Designing a minibinder against a LuxR family regulator from Truepera

The target is a LuxR family transcriptional regulator from Truepera, or possibly one domain of it. The binder is a helical miniprotein of 65 residues.

Target sequence: MHVWVFSDVRLLQRGLIELVTHLGFTAHAIHTPEVEVALWHLKRTAPPFPPPPPLPTLALFSGTEDDVIRLLQRGYRGYLSPQDDDAQLFKALQALRRGEIWASRELLTRTIGSLSTPQLTEREREVLGLLAQGLSNRAIGERLGISERTVKTHVANLFDKFGVRTRLELAAQVQP

Starting binder: MRKPSDEEVEEIFKALLEYVEENDPELLEYFSKEDLRLFVRIMRYIGNFSLEEMFERLKREVEEL

Predicted structure:
Amino acid sequence: MHVWVFSDVRLLQRGLIELVTHLGFTAHAIHTPEVEVALWHLKRTAPPFPPPPPLPTLALFSGTEDDVIRLLQRGYRGYLSPQDDDAQLFKALQALRRGEIWASRELLTRTIGSLSTPQLTEREREVLGLLAQGLSNRAIGERLGISERTVKTHVANLFDKFGVRTRLELAAQVQP
Amino acid sequence: MRKPSDEEVEEIFKALLEYVEENDPELLEYFSKEDLRLFVRIMRYIGNFSLEEMFERLKREVEEL
């Protein structure tokens, strides 16, 4: 199996490449045509997390269960804690290659629930509700007592959170 | 079983910090403690690396910057 190993910390990228090789896989420092899965070491940052590459990606990450849910919502297909052992890493990479998701049953259940209602700020919920009613950005701003520019910022954040590109697609996420 | 305990990793991590502080304390400016803990854990899964071997890997990364 060919694994793309990435970390912003070169020490850890080299170490993880060595570990993946030790497990019997072929590790790559860059995305090549042979790569089947990715192992990405992520540092804890404020959301949003970076989008995964266009292949099954296992996030190696130290964070909360809510952070893991956000990673899975971004399209990552698995999560591993830095404290998990090498046997877990081996199994996770194999599962992702098979098209499976590597996460606890509890986290998967919570993630599925969150996909139908992404974590929104109170203002984002208000904007989404009015947007679903068909109000223009100007009309939303008038209703909420905020500028049209501020509404546009909230709409852009909503596009990112729902992973959609059009106002029509966003409105479709809010089923009556 | 081969997996190191969290206590074992922490002991080696603290020893590595002391070794770096005694030999080249400026290296600590390039690596967070969280990153060094993960590095120690990785090295323990691969094999039995001495503090000197781990220190040399830290130095190599800085020299390549």

The site centers on a target helix that presents the hydrophobic L11, L12, L16 and L19 alongside the charged R10, R14 and E18. Nearby are the target's V9, H41 and K43, and an acidic stretch from D84 to D86. The binder meets this surface mainly with its third and fourth helices.

All structures and binding outcomes here are computed predictions, not measurements. Each candidate adds mutations to the template, meaning the best design so far, and is compared with it.

Candidate 1. F39->N replaces a phenylalanine in the binder's third helix that packs against target L11. The resulting binder is predicted to grip the target far less firmly than the template. No reliable bound arrangement emerges, probably because a small polar amide cannot cover a leucine as the aromatic ring does. The template stands.

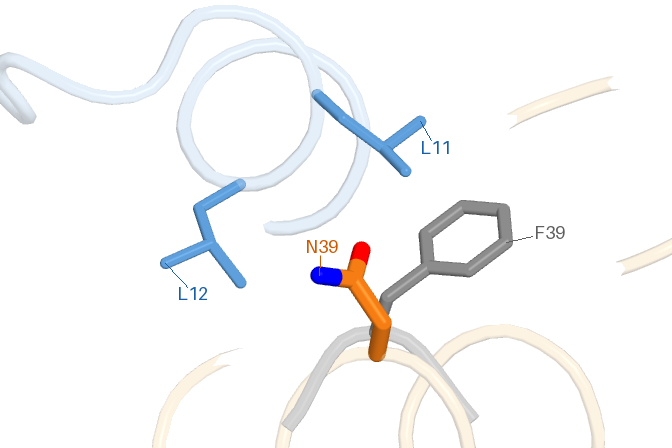
Binder mutation F39->N near target L11 and L12, with the old side chain in gray, the new one in orange and target residues in blue. The close-ups each come from a single predicted structure, whose polar contacts are dashed; the discussion ignores those that don't recur across predictions.

Candidate 2. F31->Y changes a binder loop residue resting on target L11, and Y45->H changes a third-helix residue lying against target D85 and D86. Predicted recognition of the target is better, and this becomes the template. Both new residues keep the same partners, so the contacts do not explain the gain, and neither mutation can be credited alone.

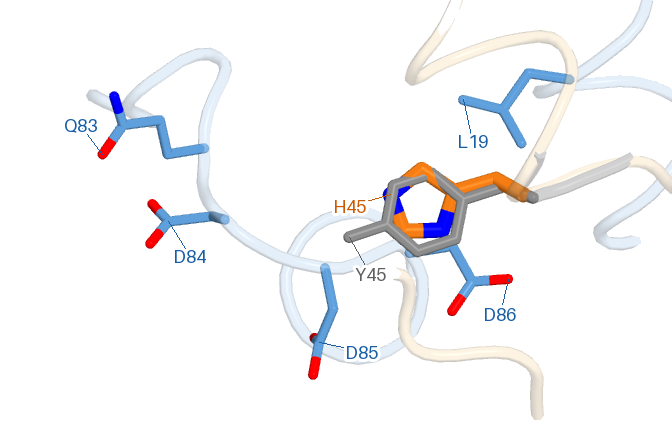
Y45->H beside target L19 and Q83 through D86.

Candidate 3. I46->S alters a third-helix residue that packs against target E18 and L19. For predicted binding, the mutation is highly detrimental and is dropped. Serine hardly reaches either residue, and binder I42 also loses contact with target L19. The isoleucine's nonpolar bulk seems necessary to fill this part of the interface.

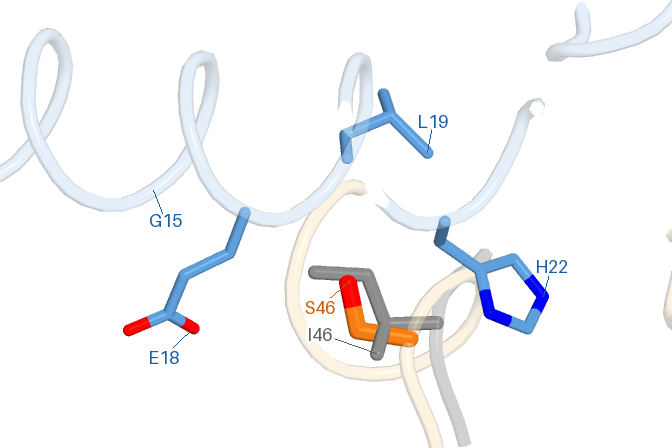
I46->S with target G15, E18, L19 and H22.

Candidate 4. D6->N changes a first-helix residue that grazes target Q83. E61->R changes a fourth-helix residue that lies against target R10, L11 and R14 and forms a salt bridge with R14. The complex is likely far looser than with the template, so neither is kept. Binder N6 remains marginal, while R61 keeps the packing but puts a positive charge near target R14. Trading attraction for repulsion is the likelier cause, though it is not tested separately.

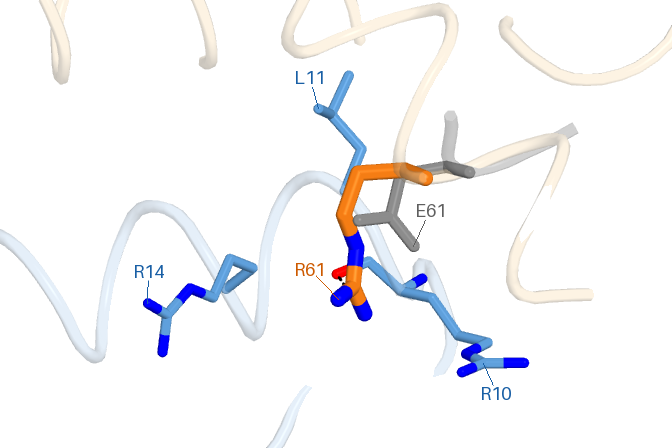
E61->R facing target R10, L11 and R14.

Candidate 5. This candidate combines K3->Y, S32->T, I46->P and L65->Y. In the template, binder K3 rests on target D85 and I46 on target E18 and L19, while S32 and L65 only brush target K43 and R10, respectively. Predicted binding is severely impaired, and all four are discarded. No dependable placement is found. Proline is a natural suspect, since it disrupts helices and replaces a side chain that already appears important, but the others may contribute.

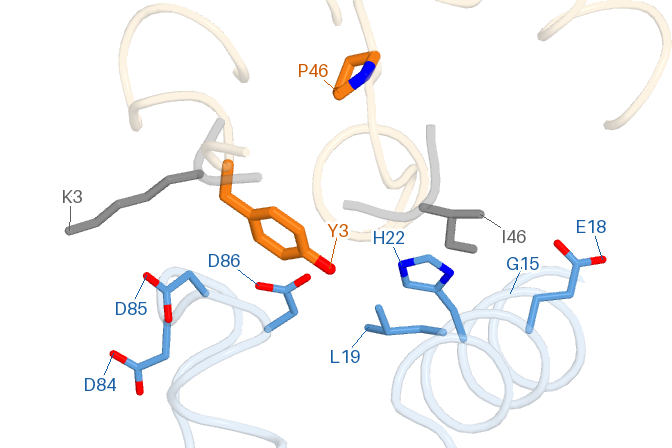
K3->Y and I46->P, with target residues including E18, L19 and D85.

Candidate 6. Next is R57->G, at a fourth-helix arginine that forms a salt bridge with target E18. This binder is expected to bind much more weakly than the template, which stays in place. Its position on the target becomes uncertain. Glycine both removes the charge pair and tends to destabilize helices, and either effect could be responsible.

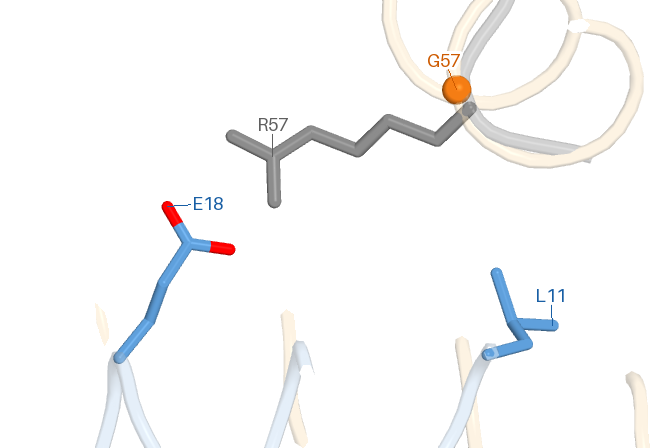
R57->G near target L11 and E18, with the variant laid onto the earlier design's pose.

Candidate 7. K3->Y now appears alone, replacing the binder loop lysine that lies against target D85. It yields a binder with a weaker predicted grip and is not retained. Yet the tyrosine packs against target D84 and D85 and hydrogen-bonds to the backbone of Q83, while binder E61 gains a backbone hydrogen bond with target R10. These added contacts do not account for the decline. The loss is milder than in candidate 5, suggesting that the other mutations there do further harm.

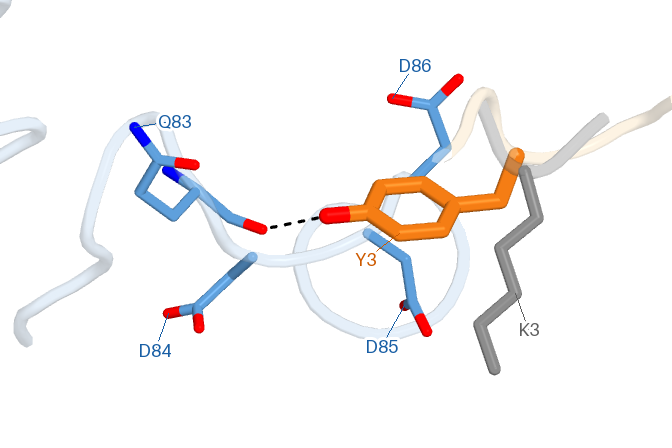
K3->Y beside target Q83 through D86.

Candidate 8. F39->V puts a smaller hydrophobic residue in place of the binder ring that covers target L11. Modelled recognition is much poorer, and the template is unchanged. Valine touches target L11 and L12, but the binder shifts: its Y31 moves from target L11 to V9, its K3 leaves D85, and its D35 leaves V9. A new hydrogen bond from binder R41 to the backbone of target P82 does not compensate. Together with candidate 1, this suggests that position 39 needs size as well as hydrophobicity.

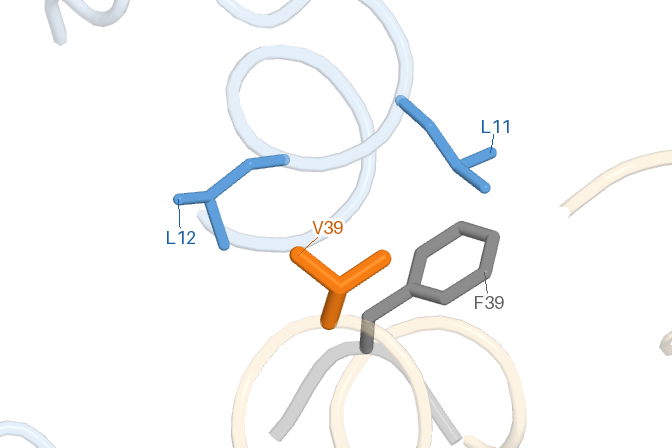
F39->V near target L11 and L12, with the old binder laid onto the new pose.

Candidate 9. K3->I replaces the binder lysine on target D85, and E34->R reverses a third-helix charge that has no lasting target contact. The pair is predicted to be strongly detrimental and is set aside. There is no trustworthy bound structure to inspect. Isoleucine may suit the acidic patch poorly, or the extra positive charge may disturb the binder, but the two effects cannot be separated.

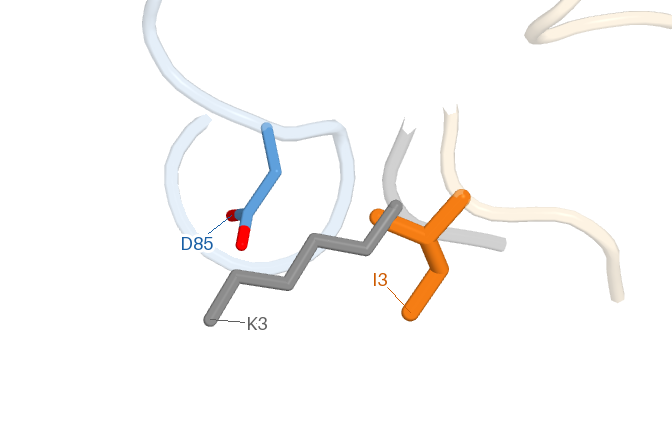
K3->I near target D85, with the variant laid onto the earlier design's pose.

Candidate 10. D35->E lengthens a third-helix residue that packs against target V9 and L12 and pairs with target K43. I46->G removes the side chain resting on target E18 and L19. The modelled complex is far looser, with no well-defined docking, and neither mutation is kept. Losing bulk at position 46 could be enough, as with serine, so this says little about glutamate at 35.

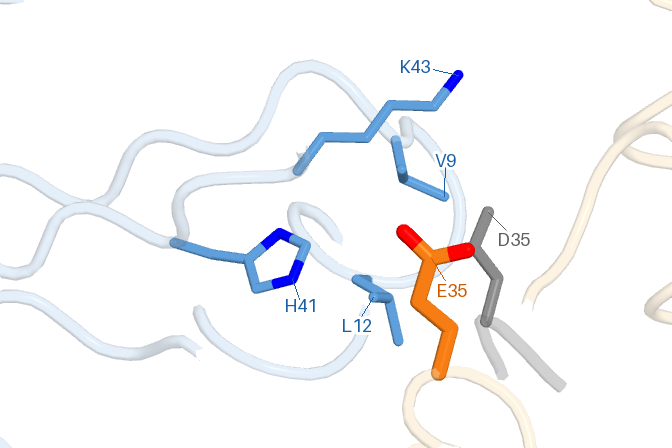
D35->E among target V9, L12, H41 and K43.

Candidate 11. H45->T changes the third-helix histidine lying against target D85 and D86. Predicted binding is improved, and this becomes the template. Threonine keeps D86 and exchanges D85 for target L19. Binder R41 gains a hydrogen bond to the backbone of target P82 and Y31 reaches target V9, while binder D35 and I42 lose V9 and L19, respectively. A compact side chain with both a methyl and a hydroxyl may suit this border between a leucine and an aspartate.

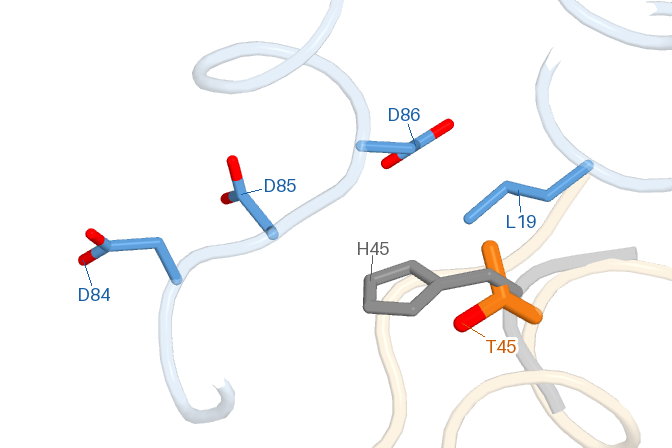
H45->T with target L19, D84, D85 and D86.

Candidate 12. L58->I swaps a fourth-helix leucine that packs against target L11 for its isomer. This binder is expected to bind about as strongly as the template, and does not replace it. Isoleucine keeps the L11 contact, so the position apparently tolerates different branching at the same size and hydrophobicity.

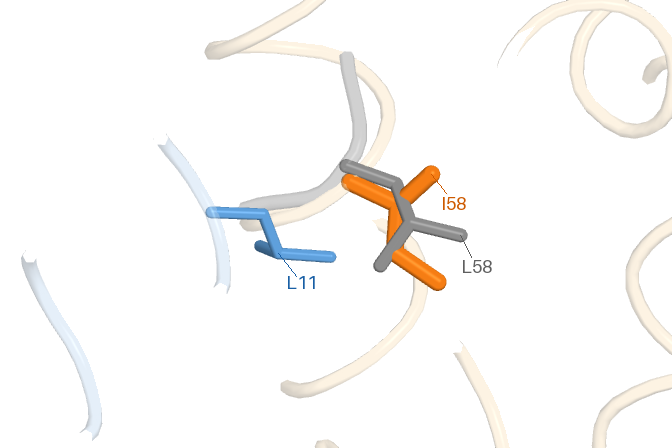
L58->I next to target L11.

Candidate 13. L58->R places a charge at that same contact with target L11. The predicted grip is far weaker, and the mutation is dropped. No convincing bound arrangement remains. Arginine is probably costly to bury against a leucine, and it would add positive charge to the helix facing target R10 and R14.

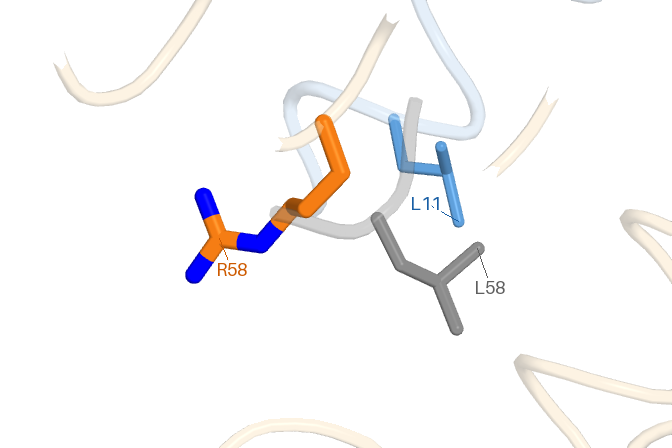
L58->R near target L11, with the variant laid onto the earlier design's pose.

Candidate 14. Here M1->S, K3->H, K33->D and L58->I come together. In the template, binder M1 lies against target L19, H22, L23 and D86, and K3 packs and forms a salt bridge with target D85. Binder K33 has no stable target contact, and L58 rests on target L11. Computed recognition is better, and all four enter the template. Binder S1 only skims target H22 and D86, H3 keeps the D85 packing without the salt bridge, D33 stays clear, and I58 keeps L11. Binder D35 and I42 regain target V9 and L19, and E61 adds a backbone hydrogen bond with target R10. Since L58->I is neutral alone, the gain probably involves the other mutations, perhaps by letting the helices seat better.

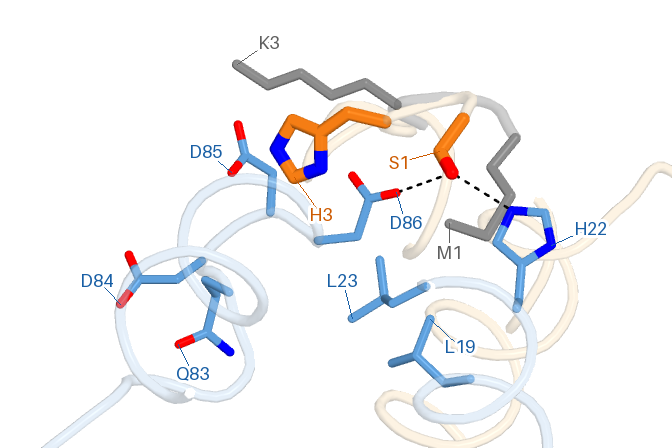
M1->S and K3->H, with target residues including L19, H22, D85 and D86.

Candidate 15. E64->K reverses a charge near the binder's C-terminus, where glutamate has a salt bridge with target R14 and a backbone hydrogen bond with target R10. For predicted binding, the mutation is roughly neutral, and the template stands. Lysine loses both interactions and sits near the like-charged R14. The end of the helix may be mobile and exposed enough to soften the repulsion.

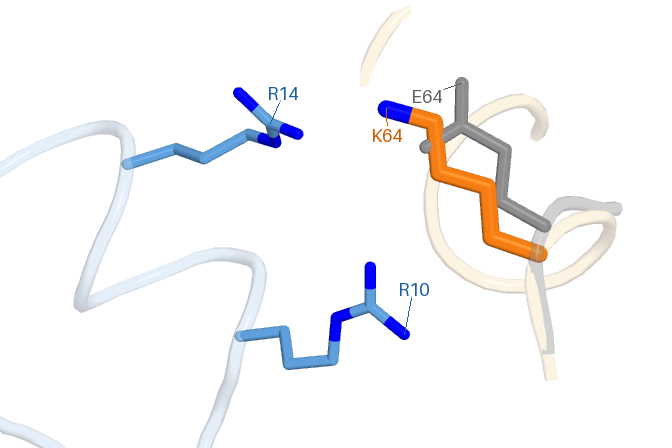
E64->K near target R10 and R14.

Candidate 16. Y31->I replaces the binder ring on target V9 and L11. R41->Y replaces a third-helix arginine that hydrogen-bonds to the backbone of target P82 and packs against Q83. The complex is likely looser than with the template, and neither is kept. Binder I31 scarcely touches target L11, while Y41 hydrogen-bonds to the backbone of target D84 and D86 instead. Binder D35 loses target V9, and E61 and E64 lose their backbone hydrogen bonds with target R10, although L65 now packs there. Thinner coverage of L11 is a plausible cause, but either mutation could be responsible.

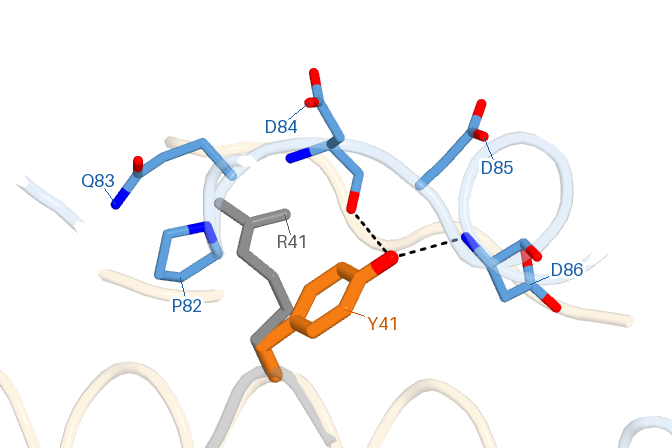
R41->Y beside target P82 through D86.

The best design overall is candidate 14, which is predicted to bind far better than the starting binder and has a confidently modelled interface. It carries M1->S, K3->H, F31->Y, K33->D, Y45->T and L58->I.

Final binder: SRHPSDEEVEEIFKALLEYVEENDPELLEYYSDEDLRLFVRIMRTIGNFSLEEMFERIKREVEEL

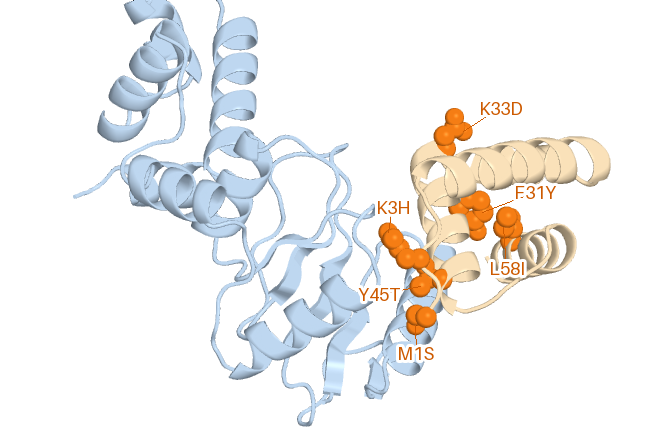
The whole final complex, with the target in pale blue, the binder in pale orange and side chains that differ from the start as orange spheres.

The predictions favor a binder that covers the target's helical leucines with substantial nonpolar side chains. Around target L11, that means a large hydrophobic residue such as phenylalanine at binder position 39, leucine or isoleucine at 58, and probably an aromatic ring at 31. Binder I46 covers target E18 and L19. Binder L38 and I42 complete this surface, though neither is varied here.

Around that core, the predictions favor complementary charges: binder R57 opposite target E18 and, with less direct evidence, E61 opposite R10 and R14 and D35 opposite K43. Charge at binder position 64 matters little. Near the target's acidic stretch, threonine is preferred at binder position 45, and the best design also has H3 on target D85 and R41 reaching the backbone of target P82.

The changes to avoid are small side chains at binder positions 39 and 46, a charge at 58, glycine at 57, tyrosine at 3 and probably a positive charge at 61. Extra contacts alone are no assurance of tighter predicted binding.